Researcher: The target is ApaG, a Co2+/Mg2+ efflux protein from Larsenimonas, and the binder is a nanobody, numbered sequentially along its chain.

Target: MIDDPAAVIDVRVSPEYVAEDSDLKEGSFVFNYDVEIHNHGEQEVQLLRRYWRITQGSGQVQEVRGEGVVGEKPLIAGRGYFSYRSRAVMDCEVGVMEGSYTFSGDGGVEFEVSIPPFRLSPPNSVH

Starting design: DVQLVESGGGLVQPGGSLRLSCAASESLSSIKILAWYRQGPGEQRELVAVIFASGYTEYADSVKGRFTISRDNAKNMVYLLMSNLRPEDTAVYYCNRIGKSPWGQGTQVTVSS

Here is the predicted structure of the unmutated complex.
């Protein structure tokens, strides 16, 4: 049996369209995304780096890489969690967001948790 | 069409401060998202700071805590206050509506000891 430290980390992302800051005339579509990171394991982990890719309906791709999140490299205790909010700006109404986090676990060993693609779209979009 | 004109660049010593200005051709209240970008020698243009109509701001990791974006609706101006400047902040700085063409001429900031 192979231990996978990523298997006990659950990342939940909830996007929300921000009409107040969006500009339909200029084609700017603003989304908040709320992230919850749950550590279901017993060992503390530390979030070190983030990666995001946003593929827009226009075909334009944005990538973001950086240290930590929201100015922190949070320590997430065993059976604990961490949450934060950030923003994405797209040039069309629809896009797909995906990414990963790099954590440091027991013994300083680094591992990656992938975030499966999820859709960004305003409420009331019709197919 | 909104025109944005950058100014306020110059030569400054490390640790120094500068305030960049961006004059808008239309009322800022009609412009939802404004940003400062920079392009260093031989580098790609990178996003430095963003200000939204709500007042929400975001900064690149490299400038967080040192730079402040703000807007003055009465003067149709957007500002970038740069503090504790470092040689790696040397770049041409651009004001833009979050990556929309066309780009202005920019304003040169040079940080040199």
């Amino acid at each position: 049996m192979i231990d996978d430290p990523a298997a006990v980390i659950d990342v939940r992302v909830s996007p929300e369209y921000v009409a107040e800051d969006s500009d339909l005339k200029e084609g700017s579509f603003v989304f908040n995304y709320d992230v919850e990171i749950h550590n279901h394991g017993e060992q503390e982990v530390q979030l070190l780096r983030r990666y995001w890719r946003i593929t827009q309906g226009s075909g334009q791709v944005q990538e973001v890489r950086g240290e930590g999140v929201v100015g922190e490299k949070p320590l997430i205790a065993g059976r604990g969690y961490f949450s934060y909010r950030s923003r994405a700006v797209m040039d069309c109404e629809v896009g797909v967001m995906e990414g990963s986090y790099t954590f440091s676990g027991d013994g300083g060993v680094e591992f990656e948790v992938s975030i499966p693609p999820f859709r960004l779209s305003p409420p009331n979009s019709v197919h | 069409d909104v025109q944005l004109v950058e100014s306020g660049g110059g030569l400054v010593q490390p640790g120094g401060s500068l305030r960049l200005s961006c004059a808008a051709s239309e009322s800022l209240s009609s412009i939802k998202i404004l940003a400062w970008y920079r392009q260093g020698p031989g580098e790609q243009r990178e996003l430095v700071a963003v200000i939204f109509a709500s007042g929400y701001t975001e900064y690149a990791d490299s400038v967080k805590g040192r730079f402040t974006i703000s807007r003055d609706n009465a003067k149709n101006m957007v500002y970038l206050l740069m503090s504790n400047l470092r040689p790696e902040d040397t770049a041409v700085y651009y004001c833009n509506r979050i990556g929309k063409s066309p780009w202005g001429q920019g304003t040169q900031v040079t940080v040199s000891s």

How does it sit?

Modeller: All structures and binding effects here are inferred by computation, not observed. The nanobody's CDR2 lies between the target's acidic helical turn, at Glu20 and Asp21, and a strand carrying Ser86, Arg87 and Val89. CDR1 meets the same turn and the loop after it, while CDR3 reaches the target's Glu26. In the framework, Asp61 forms a salt bridge with the target's Arg50.

Researcher: The template is our best design so far, initially this one. Its Ser54, in CDR2, rests against the target's Glu20 and hydrogen-bonds to Asp21 through both backbone and side chain. Is the binder worse after Ser54Asn?

Modeller: Yes, it is predicted to bind worse, and it has no reliable placement on the target. Asparagine can hydrogen-bond too, but its longer reach may not suit a partner as close as Asp21.

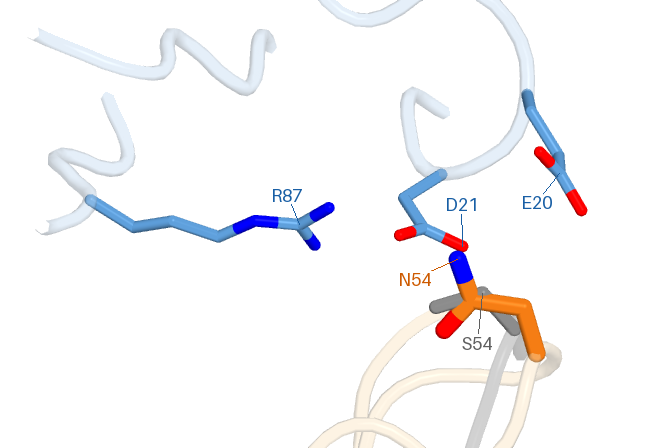
Ser54Asn laid onto the template's pose near Glu20, Asp21 and Arg87, with the old side chain gray, the new one orange and target residues blue. These views use one predicted model apiece and draw its polar contacts as dashes; a bond that most other predictions lack is treated as absent in the text.

Researcher: Consider Ser54Thr/Tyr56Phe. Besides Ser54, this changes CDR2's Tyr56, which lies against the target's Arg87. Does it raise, lower or preserve binding?

Modeller: It lowers predicted binding, and the pose is uncertain. Threonine adds a methyl group and phenylalanine drops a hydroxyl. Either could matter, and this pair cannot separate them.

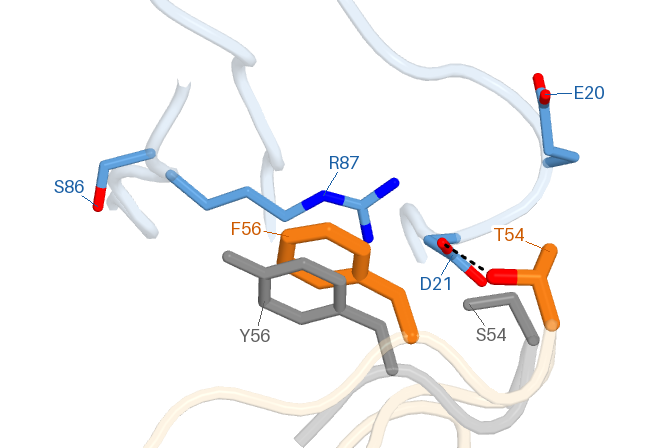
Ser54Thr/Tyr56Phe with the target's Glu20, Asp21, Ser86 and Arg87.

Researcher: In CDR1, Lys32 hydrogen-bonds to the backbone of the target's Glu20 and leans on Asp23. Should I prioritize Lys32Ser?

Modeller: No, predicted binding falls sharply, with no dependable pose. A long, positive side chain suits this acidic stretch, and serine probably lacks both the reach and the charge.

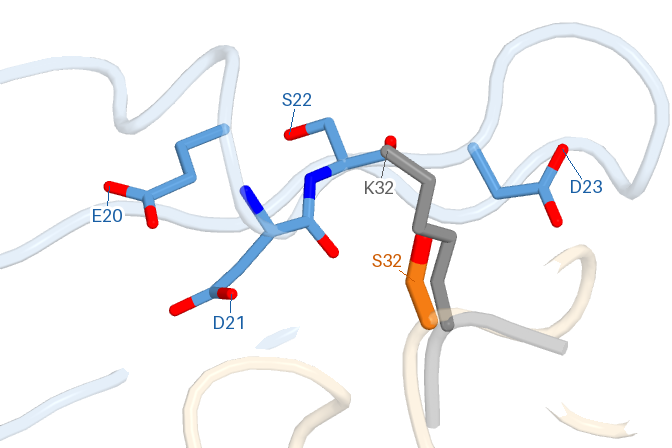
Lys32Ser laid onto the template's pose beside the target's Glu20, Asp21, Ser22 and Asp23.

Researcher: CDR2's Phe52 nestles among the target's Asp21, Val30, Arg87 and Val89, while neighbouring Ala53 only grazes Asp21. Does Phe52Leu/Ala53Arg improve binding?

Modeller: No, it is predicted to bind far worse, and its position is unresolved. Leucine may underfill the ring's space, or arginine may crowd the loop despite the acid nearby.

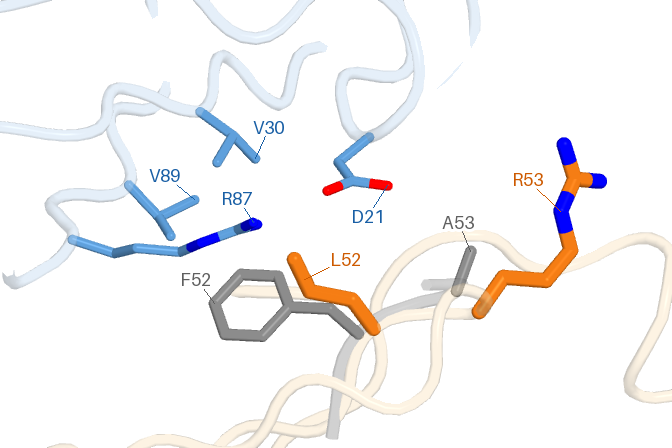
Phe52Leu/Ala53Arg with the target's Asp21, Val30, Arg87 and Val89.

Researcher: Evaluate Ser54Val, replacing the serine that bonds to the target's Asp21.

Modeller: Predicted affinity decreases greatly, and no trustworthy arrangement emerges. Valine has no hydroxyl and would put a branched, nonpolar group beside a carboxylate, which likely explains the loss.

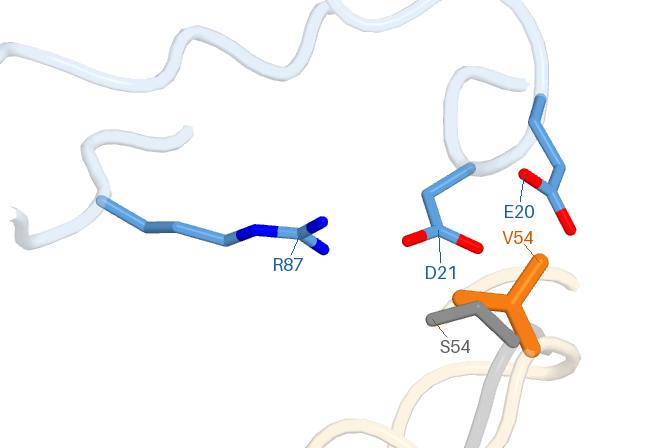
Ser54Val laid onto the template's pose near the target's Glu20, Asp21 and Arg87.

Researcher: CDR1's Ser30 just brushes the target's Asp23, and Tyr56 lies against Arg87. Is the binder worse after Ser30Trp/Tyr56Trp?

Modeller: No, it is predicted to bind better, and it becomes the template. Trp30 still only brushes Asp23, whereas Trp56 spreads along the target's Arg85, Ser86 and Arg87. A broad aromatic ring suits arginine-rich surfaces, but with both substitutions made together, neither can take the credit.

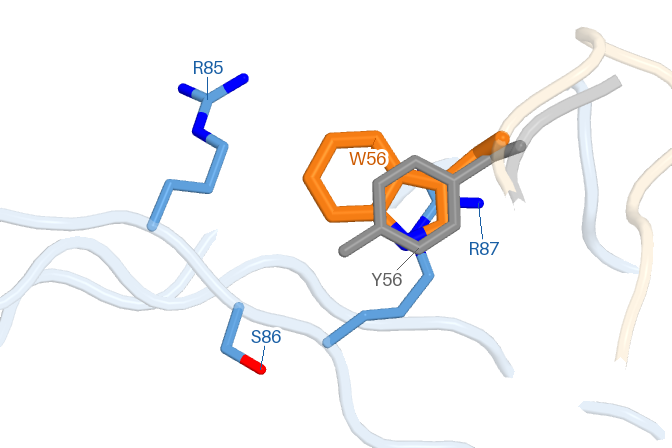
Tyr56Trp with the target's Arg85, Ser86 and Arg87.

Researcher: Consider Lys32Gly/Phe52Ile. Lys32 now bonds to the target's backbone at both Glu20 and Ser22, and Phe52 keeps its place by Val30 and Val89. Which way does binding go?

Modeller: Far down, in the prediction, leaving the docking in doubt. Glycine removes the lysine's side-chain bonds, and isoleucine swaps a flat ring for a smaller, branched group. Both losses could contribute.

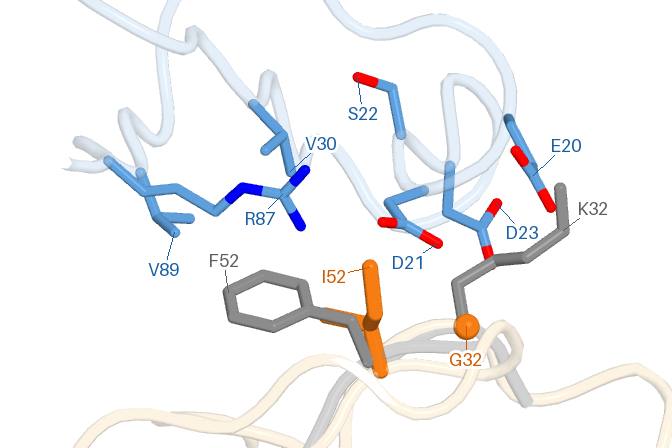
Lys32Gly/Phe52Ile laid onto the template's pose, with the target's Glu20 to Asp23, Val30, Arg87 and Val89.

Researcher: Should I prioritize Phe52Leu/Arg97Pro? It replaces that same ring and CDR3's Arg97, which forms a salt bridge with the target's Glu26.

Modeller: No, predicted binding falls steeply, and the variant has no convincing pose. Proline cannot make the salt bridge and may distort the base of CDR3, while leucine offers less surface than the ring. Their shares are unknown.

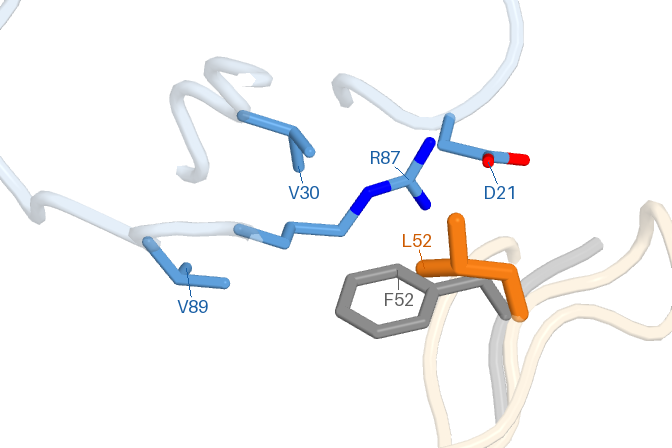
Phe52Leu laid onto the template's pose among the target's Asp21, Val30, Arg87 and Val89.

Researcher: In the template, CDR2's Glu58 hydrogen-bonds to the backbone of the target's Arg87. Does Glu58Gln improve binding?

Modeller: Yes, predicted binding goes up, so Gln58 is carried forward. It keeps that bond, rests against Arg87 and recovers a bond to the target's Ser86 that the starting design had. An amide can both donate and accept hydrogen bonds and is easier to bury than a charge, which may suit this strand.

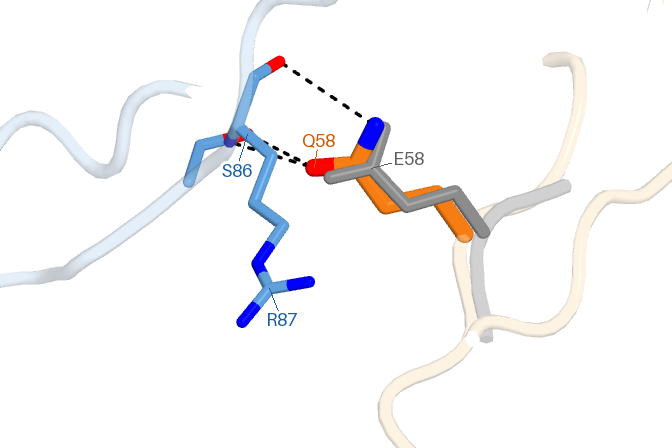
Glu58Gln with the target's Ser86 and Arg87.

Researcher: Evaluate Ile98Phe. This CDR3 isoleucine makes only glancing contact with the target's Ser28.

Modeller: Predicted affinity increases, and Phe98 joins the template. The ring settles against the target's Val89, probably extending the hydrophobic contact that Phe52 already makes there.

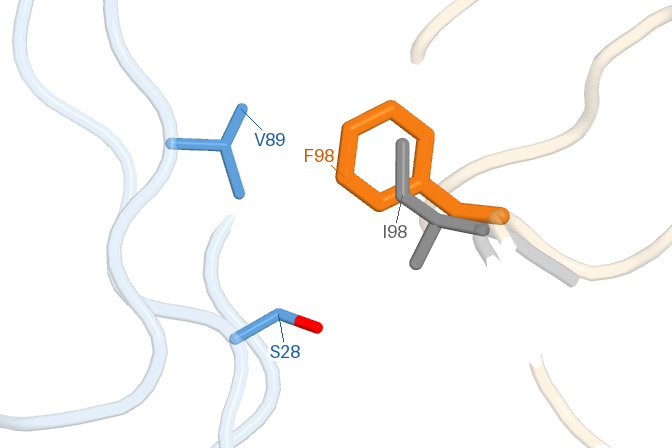
Ile98Phe with the target's Ser28 and Val89.

Researcher: Ser54 still holds the target's Asp21, and Trp56 covers Ser86 and Arg87. Is the binder worse after Ser54Trp/Trp56Tyr?

Modeller: Yes, it is predicted to bind much worse, without a credible placement. I suspect Trp54, since tyrosine occupied position 56 in the starting design and a bulky indole cannot mimic serine. This pair alone does not settle that.

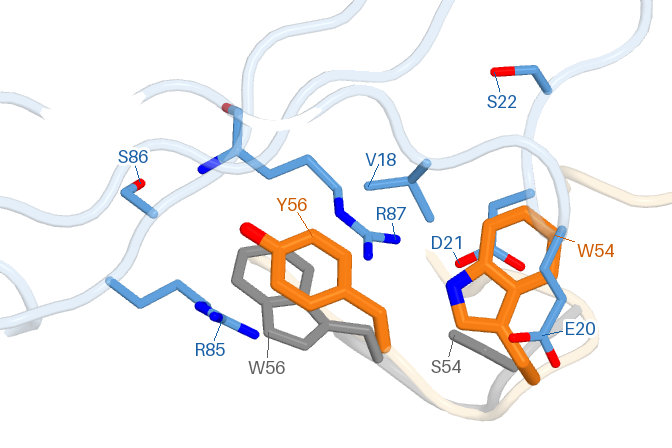
Ser54Trp/Trp56Tyr laid onto the template's pose, with the target's Val18, Glu20 to Ser22 and Arg85 to Arg87.

Researcher: Consider Ser54Thr/Phe98Val, changing the serine at the target's Asp21 and the ring on its Val89. Is binding raised, lowered or preserved?

Modeller: Lowered, by prediction. Thr54 keeps the hydrogen bonds to Asp21 and sits against it and Glu20, but Val98 has no lasting contact with the target. That points toward the missing ring, although threonine may carry a cost too.

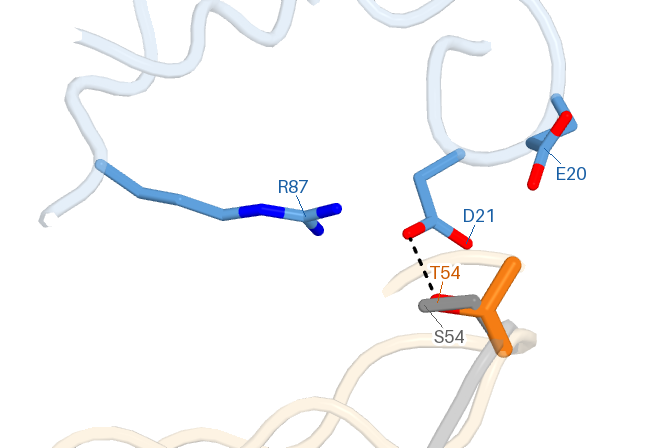
Ser54Thr with the target's Glu20, Asp21 and Arg87.

Researcher: CDR1's Ile33 now lightly skims the target's Asp21, Ser28, Val30 and Val89. Should I prioritize Ile33Leu?

Modeller: There is no particular reason to. Predicted binding is about the same, so the template keeps isoleucine. Leu33 rests on Val89, and its similar size and hydrophobicity probably let it do the same job.

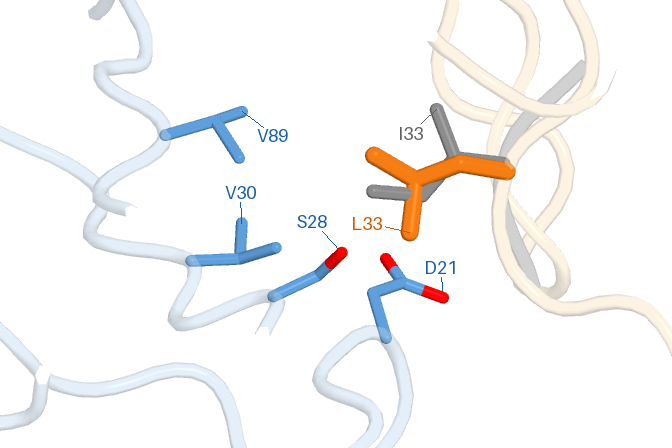
Ile33Leu with the target's Asp21, Ser28, Val30 and Val89.

Researcher: Does Phe52Met improve binding? It changes only the ring lying among the target's Asp21, Val30, Arg87 and Val89.

Modeller: No, it is predicted to bind far worse, and its pose cannot be trusted. Methionine is hydrophobic too, so the site seems to need a flat, rigid ring. That also fits the losses in the variants carrying leucine or isoleucine here.

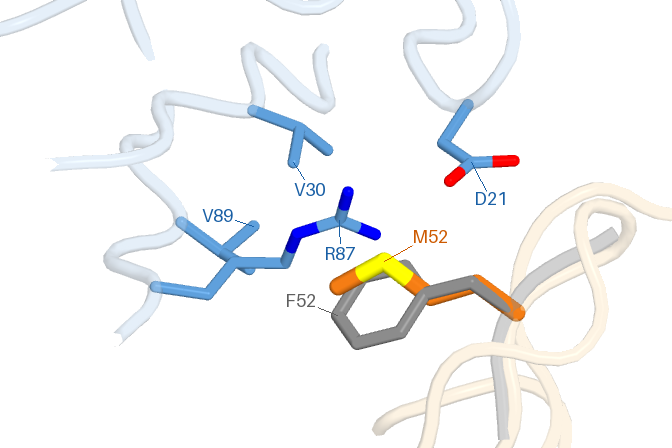
Phe52Met laid onto the template's pose among the target's Asp21, Val30, Arg87 and Val89.

Researcher: Evaluate Lys32Ile/Arg97Ser. The lysine bonds to the target's backbone at Glu20 and Ser22, and the arginine pairs with Glu26.

Modeller: Predicted affinity drops heavily, and the binding geometry is unclear. Both substitutions remove a positive charge facing an acidic stretch. Replacing Lys32 alone was already very costly, so this says little about Arg97 itself.

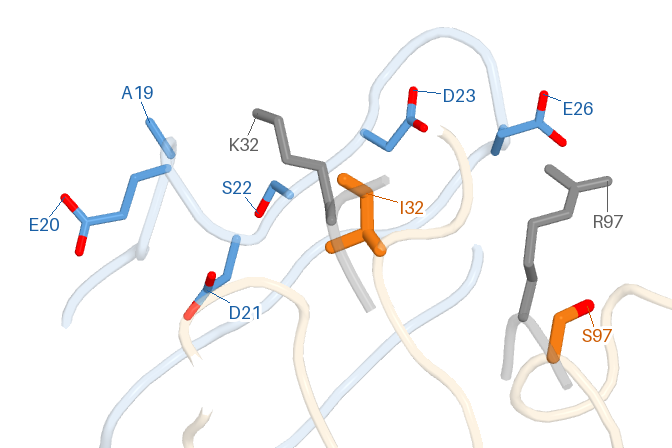
Lys32Ile/Arg97Ser with the target's Ala19 to Asp23 and Glu26.

Researcher: Is the binder worse after Ile33Asp, at the position skimming the target's Asp21, Ser28, Val30 and Val89?

Modeller: Yes, far worse in the prediction, with no well-defined pose. Aspartate would bring a negative charge near the valines and Asp21. Since leucine is tolerated, nonpolar character probably matters here even though the contact is light.

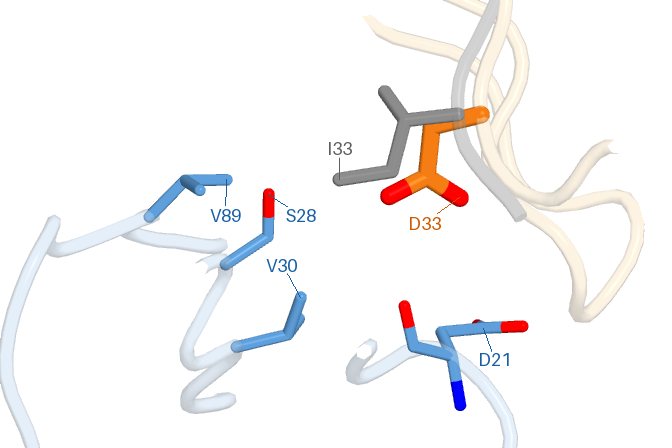
Ile33Asp laid onto the template's pose near the target's Asp21, Ser28, Val30 and Val89.

Researcher: Consider Trp56Tyr alone, replacing the indole on the target's Ser86 and Arg87. Does it raise, lower or preserve binding?

Modeller: It roughly preserves predicted binding, and the template keeps Trp56. Tyr56 still lies against Arg87, so either ring appears adequate. This points to Trp54 as the problem in Ser54Trp/Trp56Tyr. It also means that the wider contact of Trp56 does not clearly explain the earlier gain from Ser30Trp/Tyr56Trp.

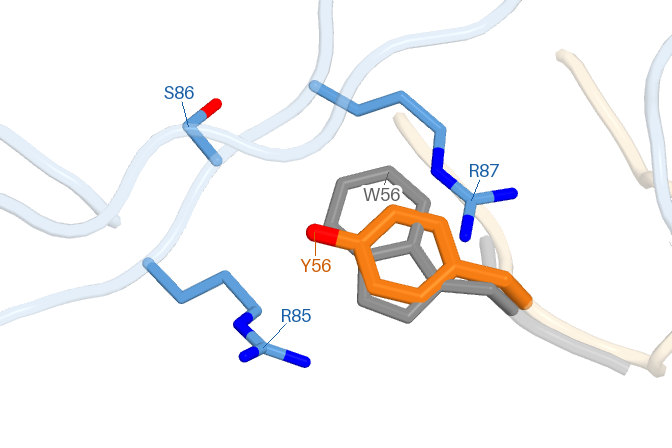
Trp56Tyr with the target's Arg85, Ser86 and Arg87.

Researcher: Which design is best overall?

Modeller: The one carrying Ser30Trp/Tyr56Trp/Glu58Gln/Ile98Phe. It is predicted to bind far better than the starting design, with moderate confidence in the modelled interface.

Final design: DVQLVESGGGLVQPGGSLRLSCAASESLSWIKILAWYRQGPGEQRELVAVIFASGWTQYADSVKGRFTISRDNAKNMVYLLMSNLRPEDTAVYYCNRFGKSPWGQGTQVTVSS

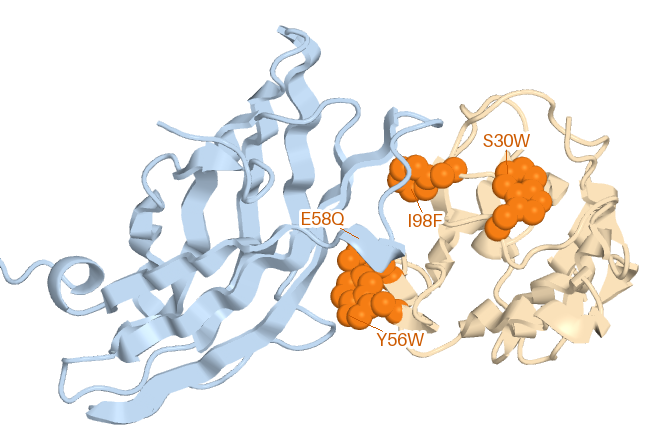
The final complex, with the target pale blue, the binder pale orange and the side chains that differ from the start as orange spheres.

Researcher: What does this target want from a binder?

Modeller: At the target's acidic turn and loop, the predictions favor a long, positive Lys32 and a small, hydroxyl-bearing Ser54. On the patch around its Val30 and Val89, they favor phenylalanine at binder positions 52 and 98, with isoleucine or leucine at 33. Along its Ser86 and Arg87, they favor tryptophan or tyrosine at 56 and neutral glutamine at 58.

Other modelled contacts support these, though their individual worth is untested. The binder's Arg97 and Lys100 hold the target's Glu26, and the backbone of Ala53 bonds to Asp21. In the framework, Asp61 pairs with the target's Arg50, and Lys64 rests on Val70 and Gly71.

The predictions argue against replacing Lys32, trading Phe52 for an aliphatic side chain, putting a bulky or nonpolar residue at 54, or placing an acid at 33.